Designing a minibinder for a cyanobacterial YchJ-like NTF2-like domain

This site asks one small protein to satisfy several kinds of chemistry at once. The target, a YchJ-like middle NTF2-like domain-containing protein from Cyanobacteriota, presents aromatic and aliphatic side chains, an arginine-rich helix, and strands whose backbone can form hydrogen bonds. The binder has 63 residues with which to meet them. All structures and binding changes here are computed, and none has been checked by measurement.

Target sequence: MPGGFANATASDQQPCPCGGGCYGRCCAPMHRGERQALTAEQLMRSRYSAFVRGEVDYLLATHPEPGLGVVRRRRELQRSCRQLRWLGLTIREVRAGGPQDLEGIVRFEARHQGGVLRETSLFQRRDGRSDGAWLYIRALEEPFE

Starting binder: SELEFILELIRSDDFGRMSAFDILALINPVRSSLNKDPFDDFVYDRRQLRKELRKLMREYKSR

The two are predicted to dock like this:
């Protein structure tokens, strides 16, 4: 396996970028389509790891954007993953978003070389079904109380 | 052009759905196209990033 000088490849034995243990037992199964995220927090962590690793198809699949061409969206995500060097993720707050919930909210901080990115993110089940895949929907403009 | 695409994106409903990750990824390429140093704000949220991108694109239009 290539060493860690490229963003595109990491072994299952390496630490998961999201901080949840080794990659192979944390985010890799979701990136490979072997499992769906069970909670909104798990989806958030897997999307963060996808940005770090350049898992562009996963990012497209978990954030549907009707109206933008897939080819252009893919190109932008590929560029984004190459240009940003992420240093860590901190989950600040989780509201709902458990295995039985239809909606969840995750507030996080993602560190990169240029600073710290903050977002409060809304996640929902596909089609509003309890067995639907978790999806990132949008950022919320204000934190919840 | 790349900047013209970003102008169309900012005007679209899709811009309201973009994550902070997505918006941040556009900032430095746009700044580079305008011969500016990389964006280096210490802490920022989605609102600040949207405001910065809109400011940059207004500057682009004025040139």
């Amino acid at each position: 396996m290539p060493g860690g000088f490229a963003n595109a490849t990491a072994s299952d034995q390496q630490p998961c970028p999201c901080g949840g243990g080794c990659y192979g037992r944390c985010c890799a199964p979701m990136h490979r389509g072997e499992r769906q995220a069970l909670t909104a927090e798990q989806l958030m962590r897997s999307r963060y790891s996808a940005f770090v690793r350049g898992e562009v198809d996963y990012l497209l699949a978990t954030h549907p954007e009707p109206g933008l061409g897939v080819v252009r969206r893919r190109r932008e995500l590929q560029r984004s993953c190459r240009q940003l060097r992420w240093l860590g993720l901190t989950i600040r707050e989780v509201r709902a978003g458990g295995p039985q919930d239809l909606e969840g909210i995750v507030r996080f901080e993602a560190r990169h070389q240029g600073g710290v990115l903050r977002e409060t993110s809304l996640f929902q089940r596909r089609d509003g079904r309890s067995d639907g895949a978790w999806l990132y929907i949008r950022a919320l403009e204000e934190p919840f109380e | 052009s790349e900047l013209e695409f970003i102008l169309e994106l900012i005007r679209s409903d899709d811009f309201g759905r973009m994550s902070a990750f997505d918006i941040l990824a556009l900032i430095n390429p746009v700044r580079s196209s305008l011969n500016k140093d990389p964006f280096d704000d210490f802490v920022y949220d989605r609102r600040q990033l949207r405001k910065e991108l809109r400011k940059l694109m207004r500057e682009y239009k004025s040139r």

Each round alters the running best, initially the starting binder, and is compared with it. Swaps are always in the binder.

Does Leu24Gly with Arg47Leu disrupt association with the target? Yes, severe disruption is predicted, and the pair is dropped. Leu24, in the binder's third helix, rests against the target's Leu84, Trp86, His112 and Leu117, while Arg47, in the fourth, only grazes the target's Glu141. The variant has no reliable pose. Glycine removes nonpolar bulk and tends to loosen helices, making it the likelier cause, though the swaps are not separated.

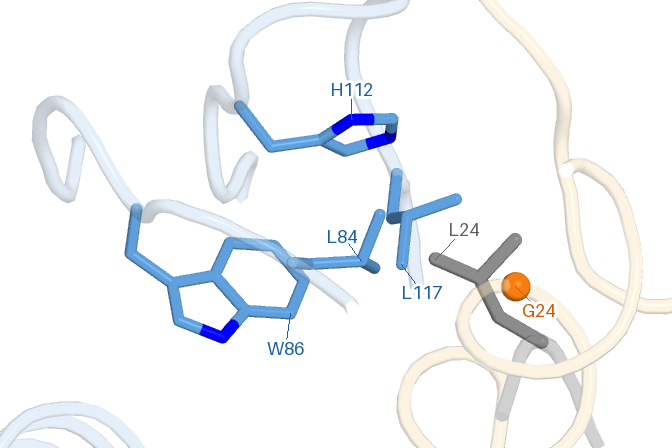
Leu24Gly beside the target's Leu84, Trp86, His112 and Leu117, with the old side chain gray, the new one orange and target residues blue. Dashes in these pictures mark polar contacts in a single prediction; the text goes by what most predictions agree on, which may be fewer bonds.

Is Val43Asp harmful or helpful to the complex? Harmful, the prediction says. Val43, in the loop before the fourth helix, lies against the target's Arg118. Aspartate might seem a natural partner for arginine, but no trustworthy pose emerges. Valine's branched shape may be what suits this extended stretch of backbone.

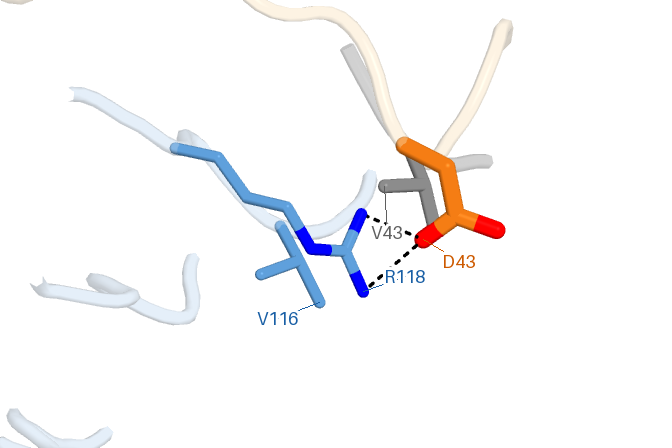
Val43Asp with the target's Val116 and Arg118.

Is the Phe21Tyr variant expected to bind less well than the running best? Yes, weaker binding is predicted. Phe21, in the third helix, fills a pocket formed by the target's Met44, Tyr48, Phe51, Trp86, Phe108, Ala110 and Leu117. The variant cannot be placed with confidence, perhaps because the added hydroxyl finds neither room nor a partner there.

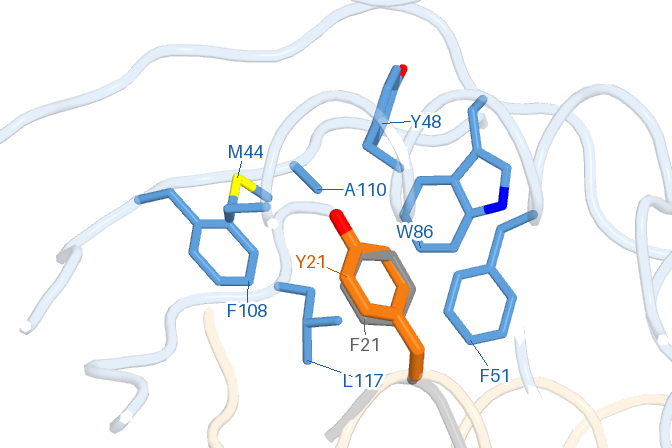
Phe21Tyr amid the target's Met44, Tyr48, Phe51, Trp86, Phe108, Ala110 and Leu117.

What is the expected outcome of Glu2Thr with Leu9Thr? Binding is predicted to improve, and this becomes the running best. In the first helix, Glu2 forms salt bridges with the target's Arg72 and Arg79, and Leu9 leans on its Leu68. Thr2 merely brushes the target's Glu76, Thr9 has no lasting contact, and the binder's Leu24 slips off the target's Leu117. These losses do not explain the gain, and neither swap can take sole credit.

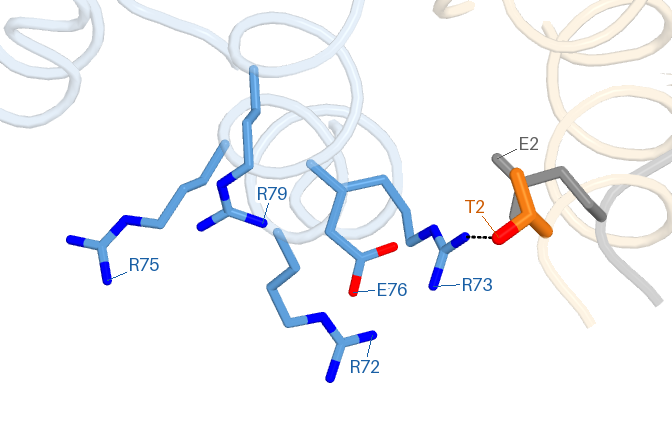
Glu2Thr near the target's Arg72, Glu76 and Arg79.

What does Val43Leu do to the computed affinity? It lowers it. Leucine gives up valine's packing against the target's Arg118 and only skims Val116. The binder's Tyr44 also loses its hold on the target's His112, and new contacts elsewhere do not compensate. Since both aspartate and leucine fare worse, shape seems to matter here beyond being nonpolar.

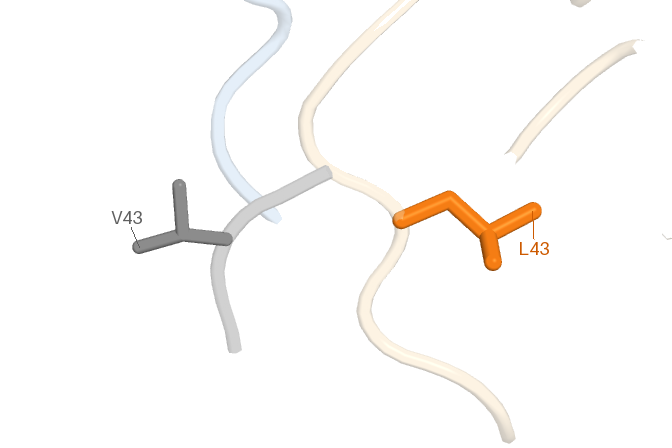
Val43Leu, with the old binder laid onto the new pose and no target residue close enough to draw.

Does Leu24Tyr disrupt association? Yes, the predicted disruption is severe. Leu24 now sits against the target's Leu84 and Trp86, and tyrosine leaves no dependable pose. Taken with the glycine variant, this suggests a space fitted to a medium-sized aliphatic side chain.

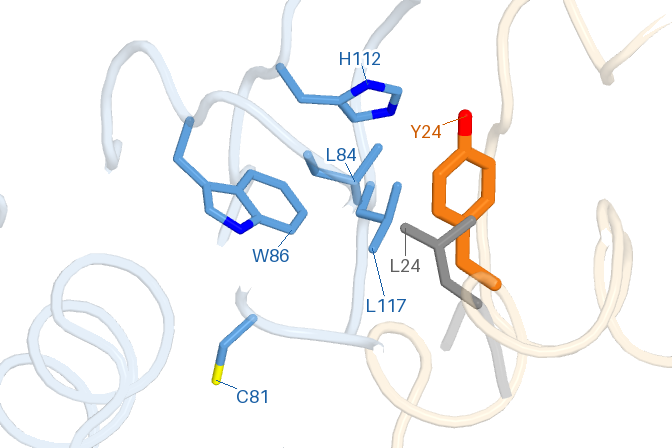
Leu24Tyr with the target's Leu84, Trp86, His112 and Leu117.

Is Phe21Ile harmful or helpful? Very harmful, as modelled. The ring contacts the target's Phe51, Trp86, Phe108, Ala110 and Leu117, whereas the isoleucine variant finds no convincing placement. Isoleucine is nonpolar but shorter and branched, so it probably cannot fill the pocket as a flat ring does.

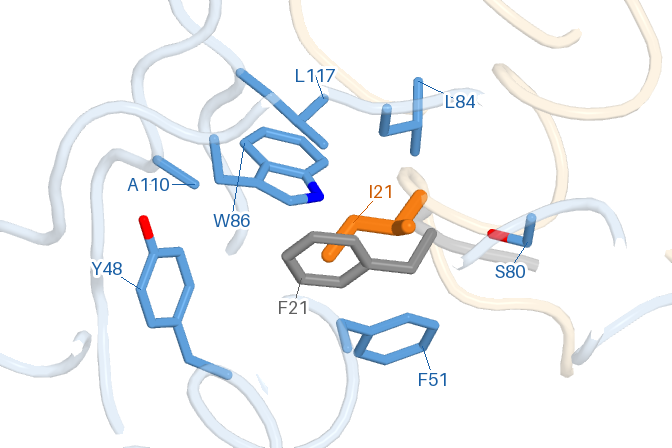
Phe21Ile with the target's Tyr48, Phe51, Trp86, Ala110 and Leu117.

Is the Ala20Lys variant predicted to bind less well? Yes, much weaker binding is expected. Ala20, early in the third helix, tucks against the target's Leu117 and hydrogen-bonds through its backbone to Glu119. Lysine could in principle pair with that glutamate, yet the pose becomes uncertain. There is probably too little room for a long side chain.

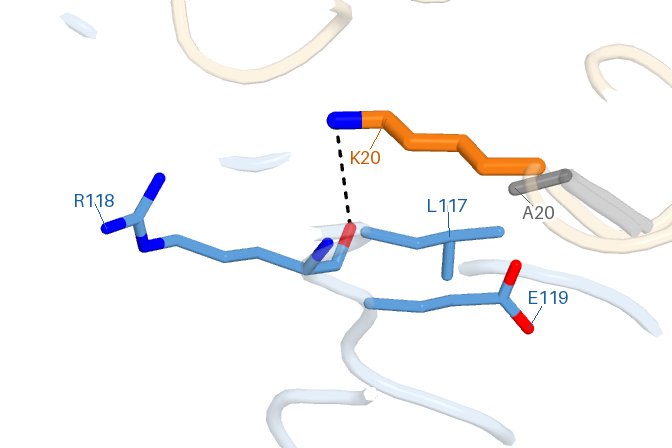
Ala20Lys beside the target's Leu117, Arg118 and Glu119.

What outcome is expected from Asp40Glu? Modelled binding improves, and the swap is carried forward. Both residues lie against the target's Gly114 from the binder's loop, but the neighbouring Asp41 now forms a backbone hydrogen bond with that glycine. The binder's Glu8 also gains a salt bridge to the target's Arg72, and its Asp14 a hydrogen bond to the target's Leu68 backbone. The longer side chain may let the loop settle more closely.

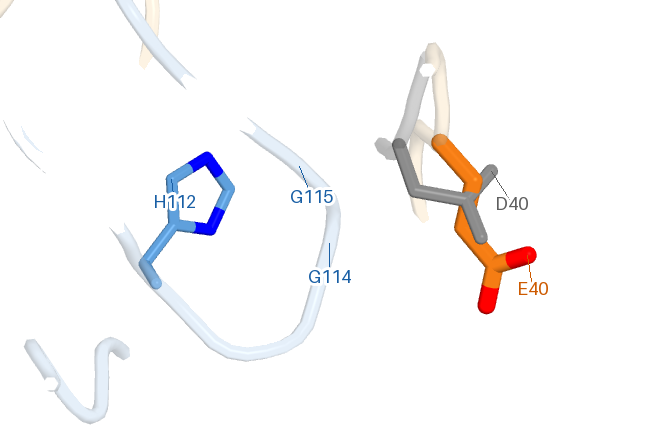
Asp40Glu near the target's His112, Gly114 and Gly115.

What does Asp41Gln do to the predicted affinity? It lowers it sharply. The loop's backbone bond to the target's Gly114 disappears, leaving glutamine in faint contact with Gln113 and Gly114. The binder's Tyr44 loses the target's His112, and its Arg17 loses a backbone bond to His63, despite some new packing elsewhere. Aspartate often stabilizes turns, so it may hold this loop in shape.

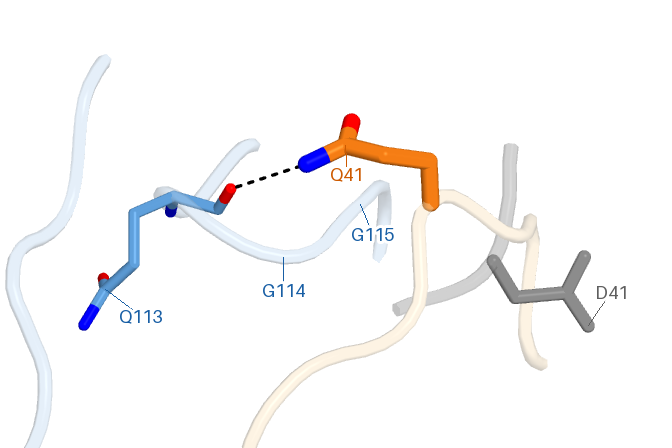
Asp41Gln by the target's Gln113, Gly114 and Gly115, with the old binder laid onto the new pose.

Does Phe5Tyr disrupt association? Yes, association is predicted to weaken. Phe5, in the first helix, lies across the target's Arg72 and Glu76, and tyrosine reaches Leu68 and Arg73 as well. However, the binder's Asp14 loses its bond to the target's Leu68, and its Tyr44 loses packing on His112 and Gly115. The extra local contact may come at the expense of fit elsewhere.

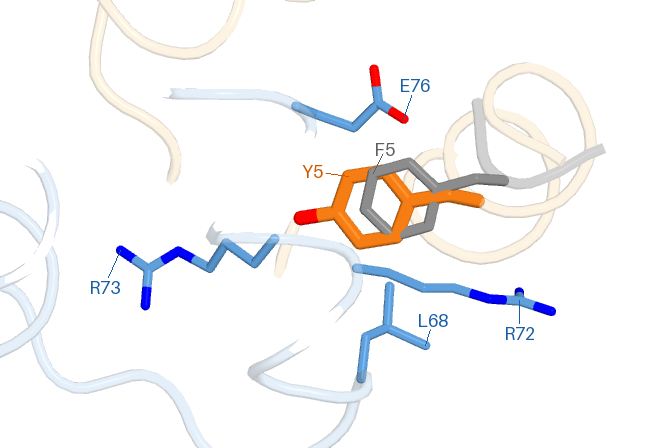
Phe5Tyr with the target's Leu68, Arg72, Arg73 and Glu76.

Is Tyr44Thr with Asp45Thr harmful or helpful? The pair is predicted to be harmful. The binder's Tyr44, in the loop, hydrogen-bonds to the target's His112 and covers His112, Gly115, Val116 and Leu117. Threonine keeps only the backbone bonds to Val116 and Arg118, while position 45 stays marginal. The binder's Asp14 also loses contacts, and its Asp22 nears the target's like-charged Glu65. The missing ring could contribute, but this round does not isolate it.

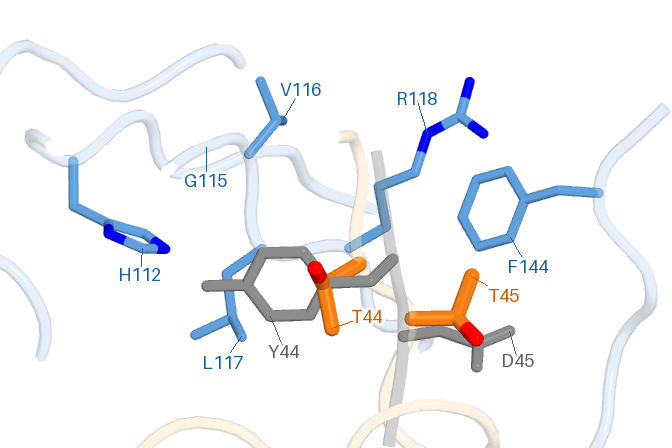
Tyr44Thr and Asp45Thr along the target's His112, Gly115, Val116, Leu117 and Arg118.

Is the variant with Leu24Glu and Leu49Phe expected to bind less well? Yes, far weaker binding is predicted. Leu24 rests on the target's Leu84 and Trp86, while Leu49, in the fourth helix, scarcely reaches Leu117. No credible pose remains. A charge against that nonpolar patch is a plausible cause, though the bulkier Phe49 may share the blame.

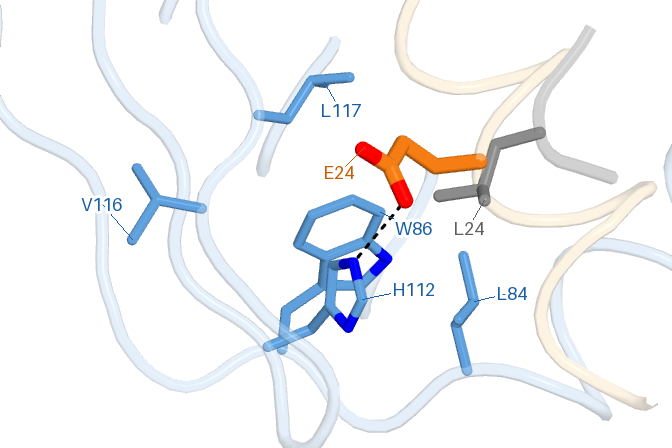
Leu24Glu with the target's Leu84, Trp86, His112 and Leu117.

What is the expected outcome of Asp14Ala with Arg46Pro? Predicted binding is much improved, giving a new running best. Asp14, in the second helix, bonds to the target's Leu68 backbone but sits near the like-charged Glu65. Alanine removes that charge and nestles against both residues. Arg46 only grazes the target's Arg118 and Ala139, whereas proline packs against Glu119 and Ala139 at the start of the fourth helix, where prolines fit readily. The binder's Arg17 also reaches the target's Arg138. Relieved repulsion and closer packing may both contribute.

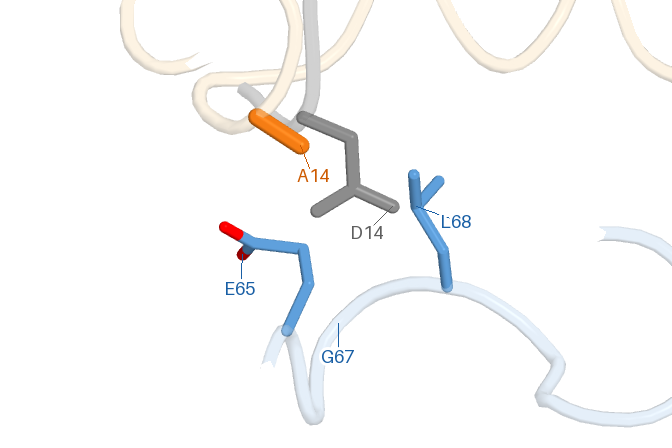
Asp14Ala beside the target's Glu65, Gly67 and Leu68.

What does Thr9Leu with Asp45Thr do to the modelled affinity? The pair lowers it. Restoring leucine turns a faint contact with the target's Leu68 into real packing, and position 45 still hardly reaches Arg118. But the binder's Phe5 loses the target's Arg73, and its Glu8 loses the salt bridge to Arg72. Leucine may displace the first helix, although an effect of Thr45 cannot be excluded.

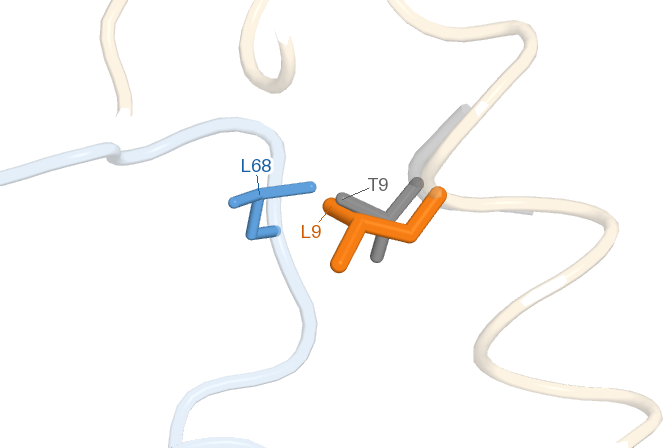
Thr9Leu next to the target's Leu68.

Does Phe5Tyr with Tyr44Thr disrupt association? No, predicted association is about unchanged, and the running best stays. Tyr5 keeps phenylalanine's contacts with the target's Arg72, Arg73 and Glu76. Thr44 sheds the ring's contacts but retains the backbone bonds to the target's Val116 and Arg118. Both swaps appeared earlier in variants that fared worse, and the contacts do not explain the difference. In this setting, at least, the ring at 44 seems dispensable.

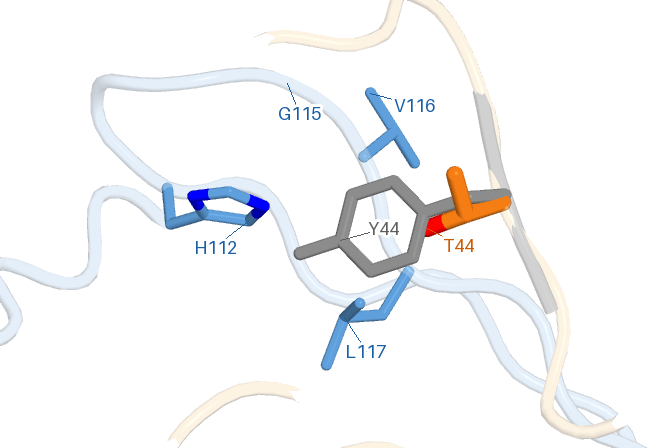
Tyr44Thr with the target's His112, Gly115, Val116 and Leu117.

Is Phe5Tyr with Phe39Leu harmful or helpful? Harmful, by prediction. Tyr5 again keeps the same partners, and loop position 39 only skims the target's Gly114 with either side chain. However, the binder's Glu40 leaves Gly114, and its Tyr44 loses the bond to His112 and the packing on Gly115. Phe39 may support the loop's shape, but it is not changed alone.

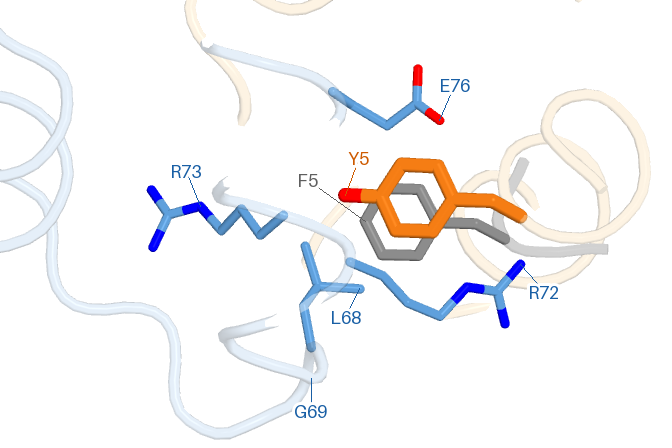
Phe5Tyr near the target's Leu68, Arg72, Arg73 and Glu76.

Is the Phe21Asp variant predicted to bind less well? Yes, far weaker binding is expected. A short, charged group replaces the ring enclosed by the target's Tyr48, Phe51, Trp86 and their neighbours, and no reliable pose results. Like tyrosine and isoleucine, aspartate appears unable to supply both the shape and the nonpolar surface this pocket needs.

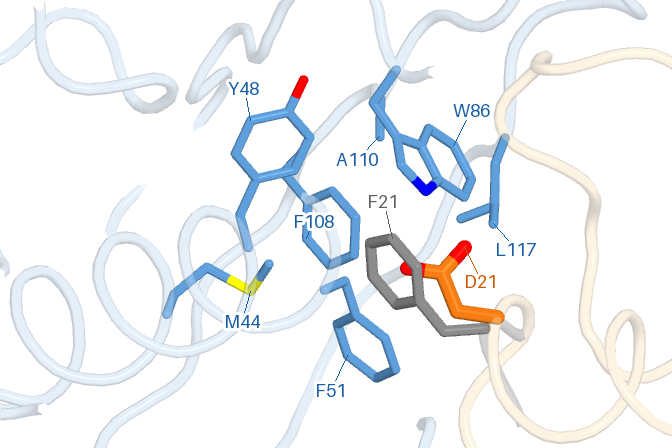
Phe21Asp, laid onto the earlier design's pose, amid the target's Met44, Tyr48, Phe51, Trp86, Phe108, Ala110 and Leu117.

The best design overall carries Glu2Thr, Leu9Thr, Asp14Ala, Asp40Glu and Arg46Pro. It is predicted to bind far better than the start, with a confidently modelled interface.

Final binder: STLEFILETIRSDAFGRMSAFDILALINPVRSSLNKDPFEDFVYDPRQLRKELRKLMREYKSR

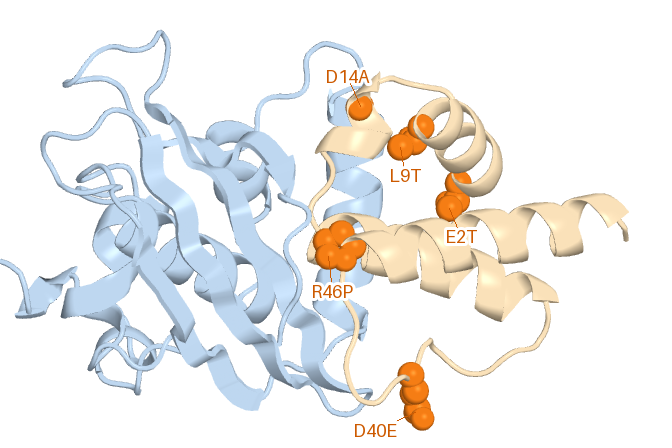
The final complex, with the target pale blue, the binder pale orange and side chains that differ from the start as orange spheres.

The predictions favor a binder anchored by its third helix: phenylalanine at 21 in the target's aromatic pocket, leucine at 24 against the target's Leu84 and Trp86, and small alanine at 20 against its Leu117. They also favor a loop that pairs its backbone with the target's Gly114, Val116 and Arg118, using binder residues Glu40, Asp41 and Val43. The binder's Tyr44 adds contacts, though one variant does comparably without its ring.

Around this core, the predictions favor phenylalanine at 5 across the target's arginine-rich helix, threonines at 2 and 9 as a pair, and alanine at 14 together with proline at 46. They argue against added charge or altered size at 20, 21 and 24, and against swaps that loosen the loop's backbone pairing. An acidic residue at 14, beside the target's Glu65, is probably best avoided too.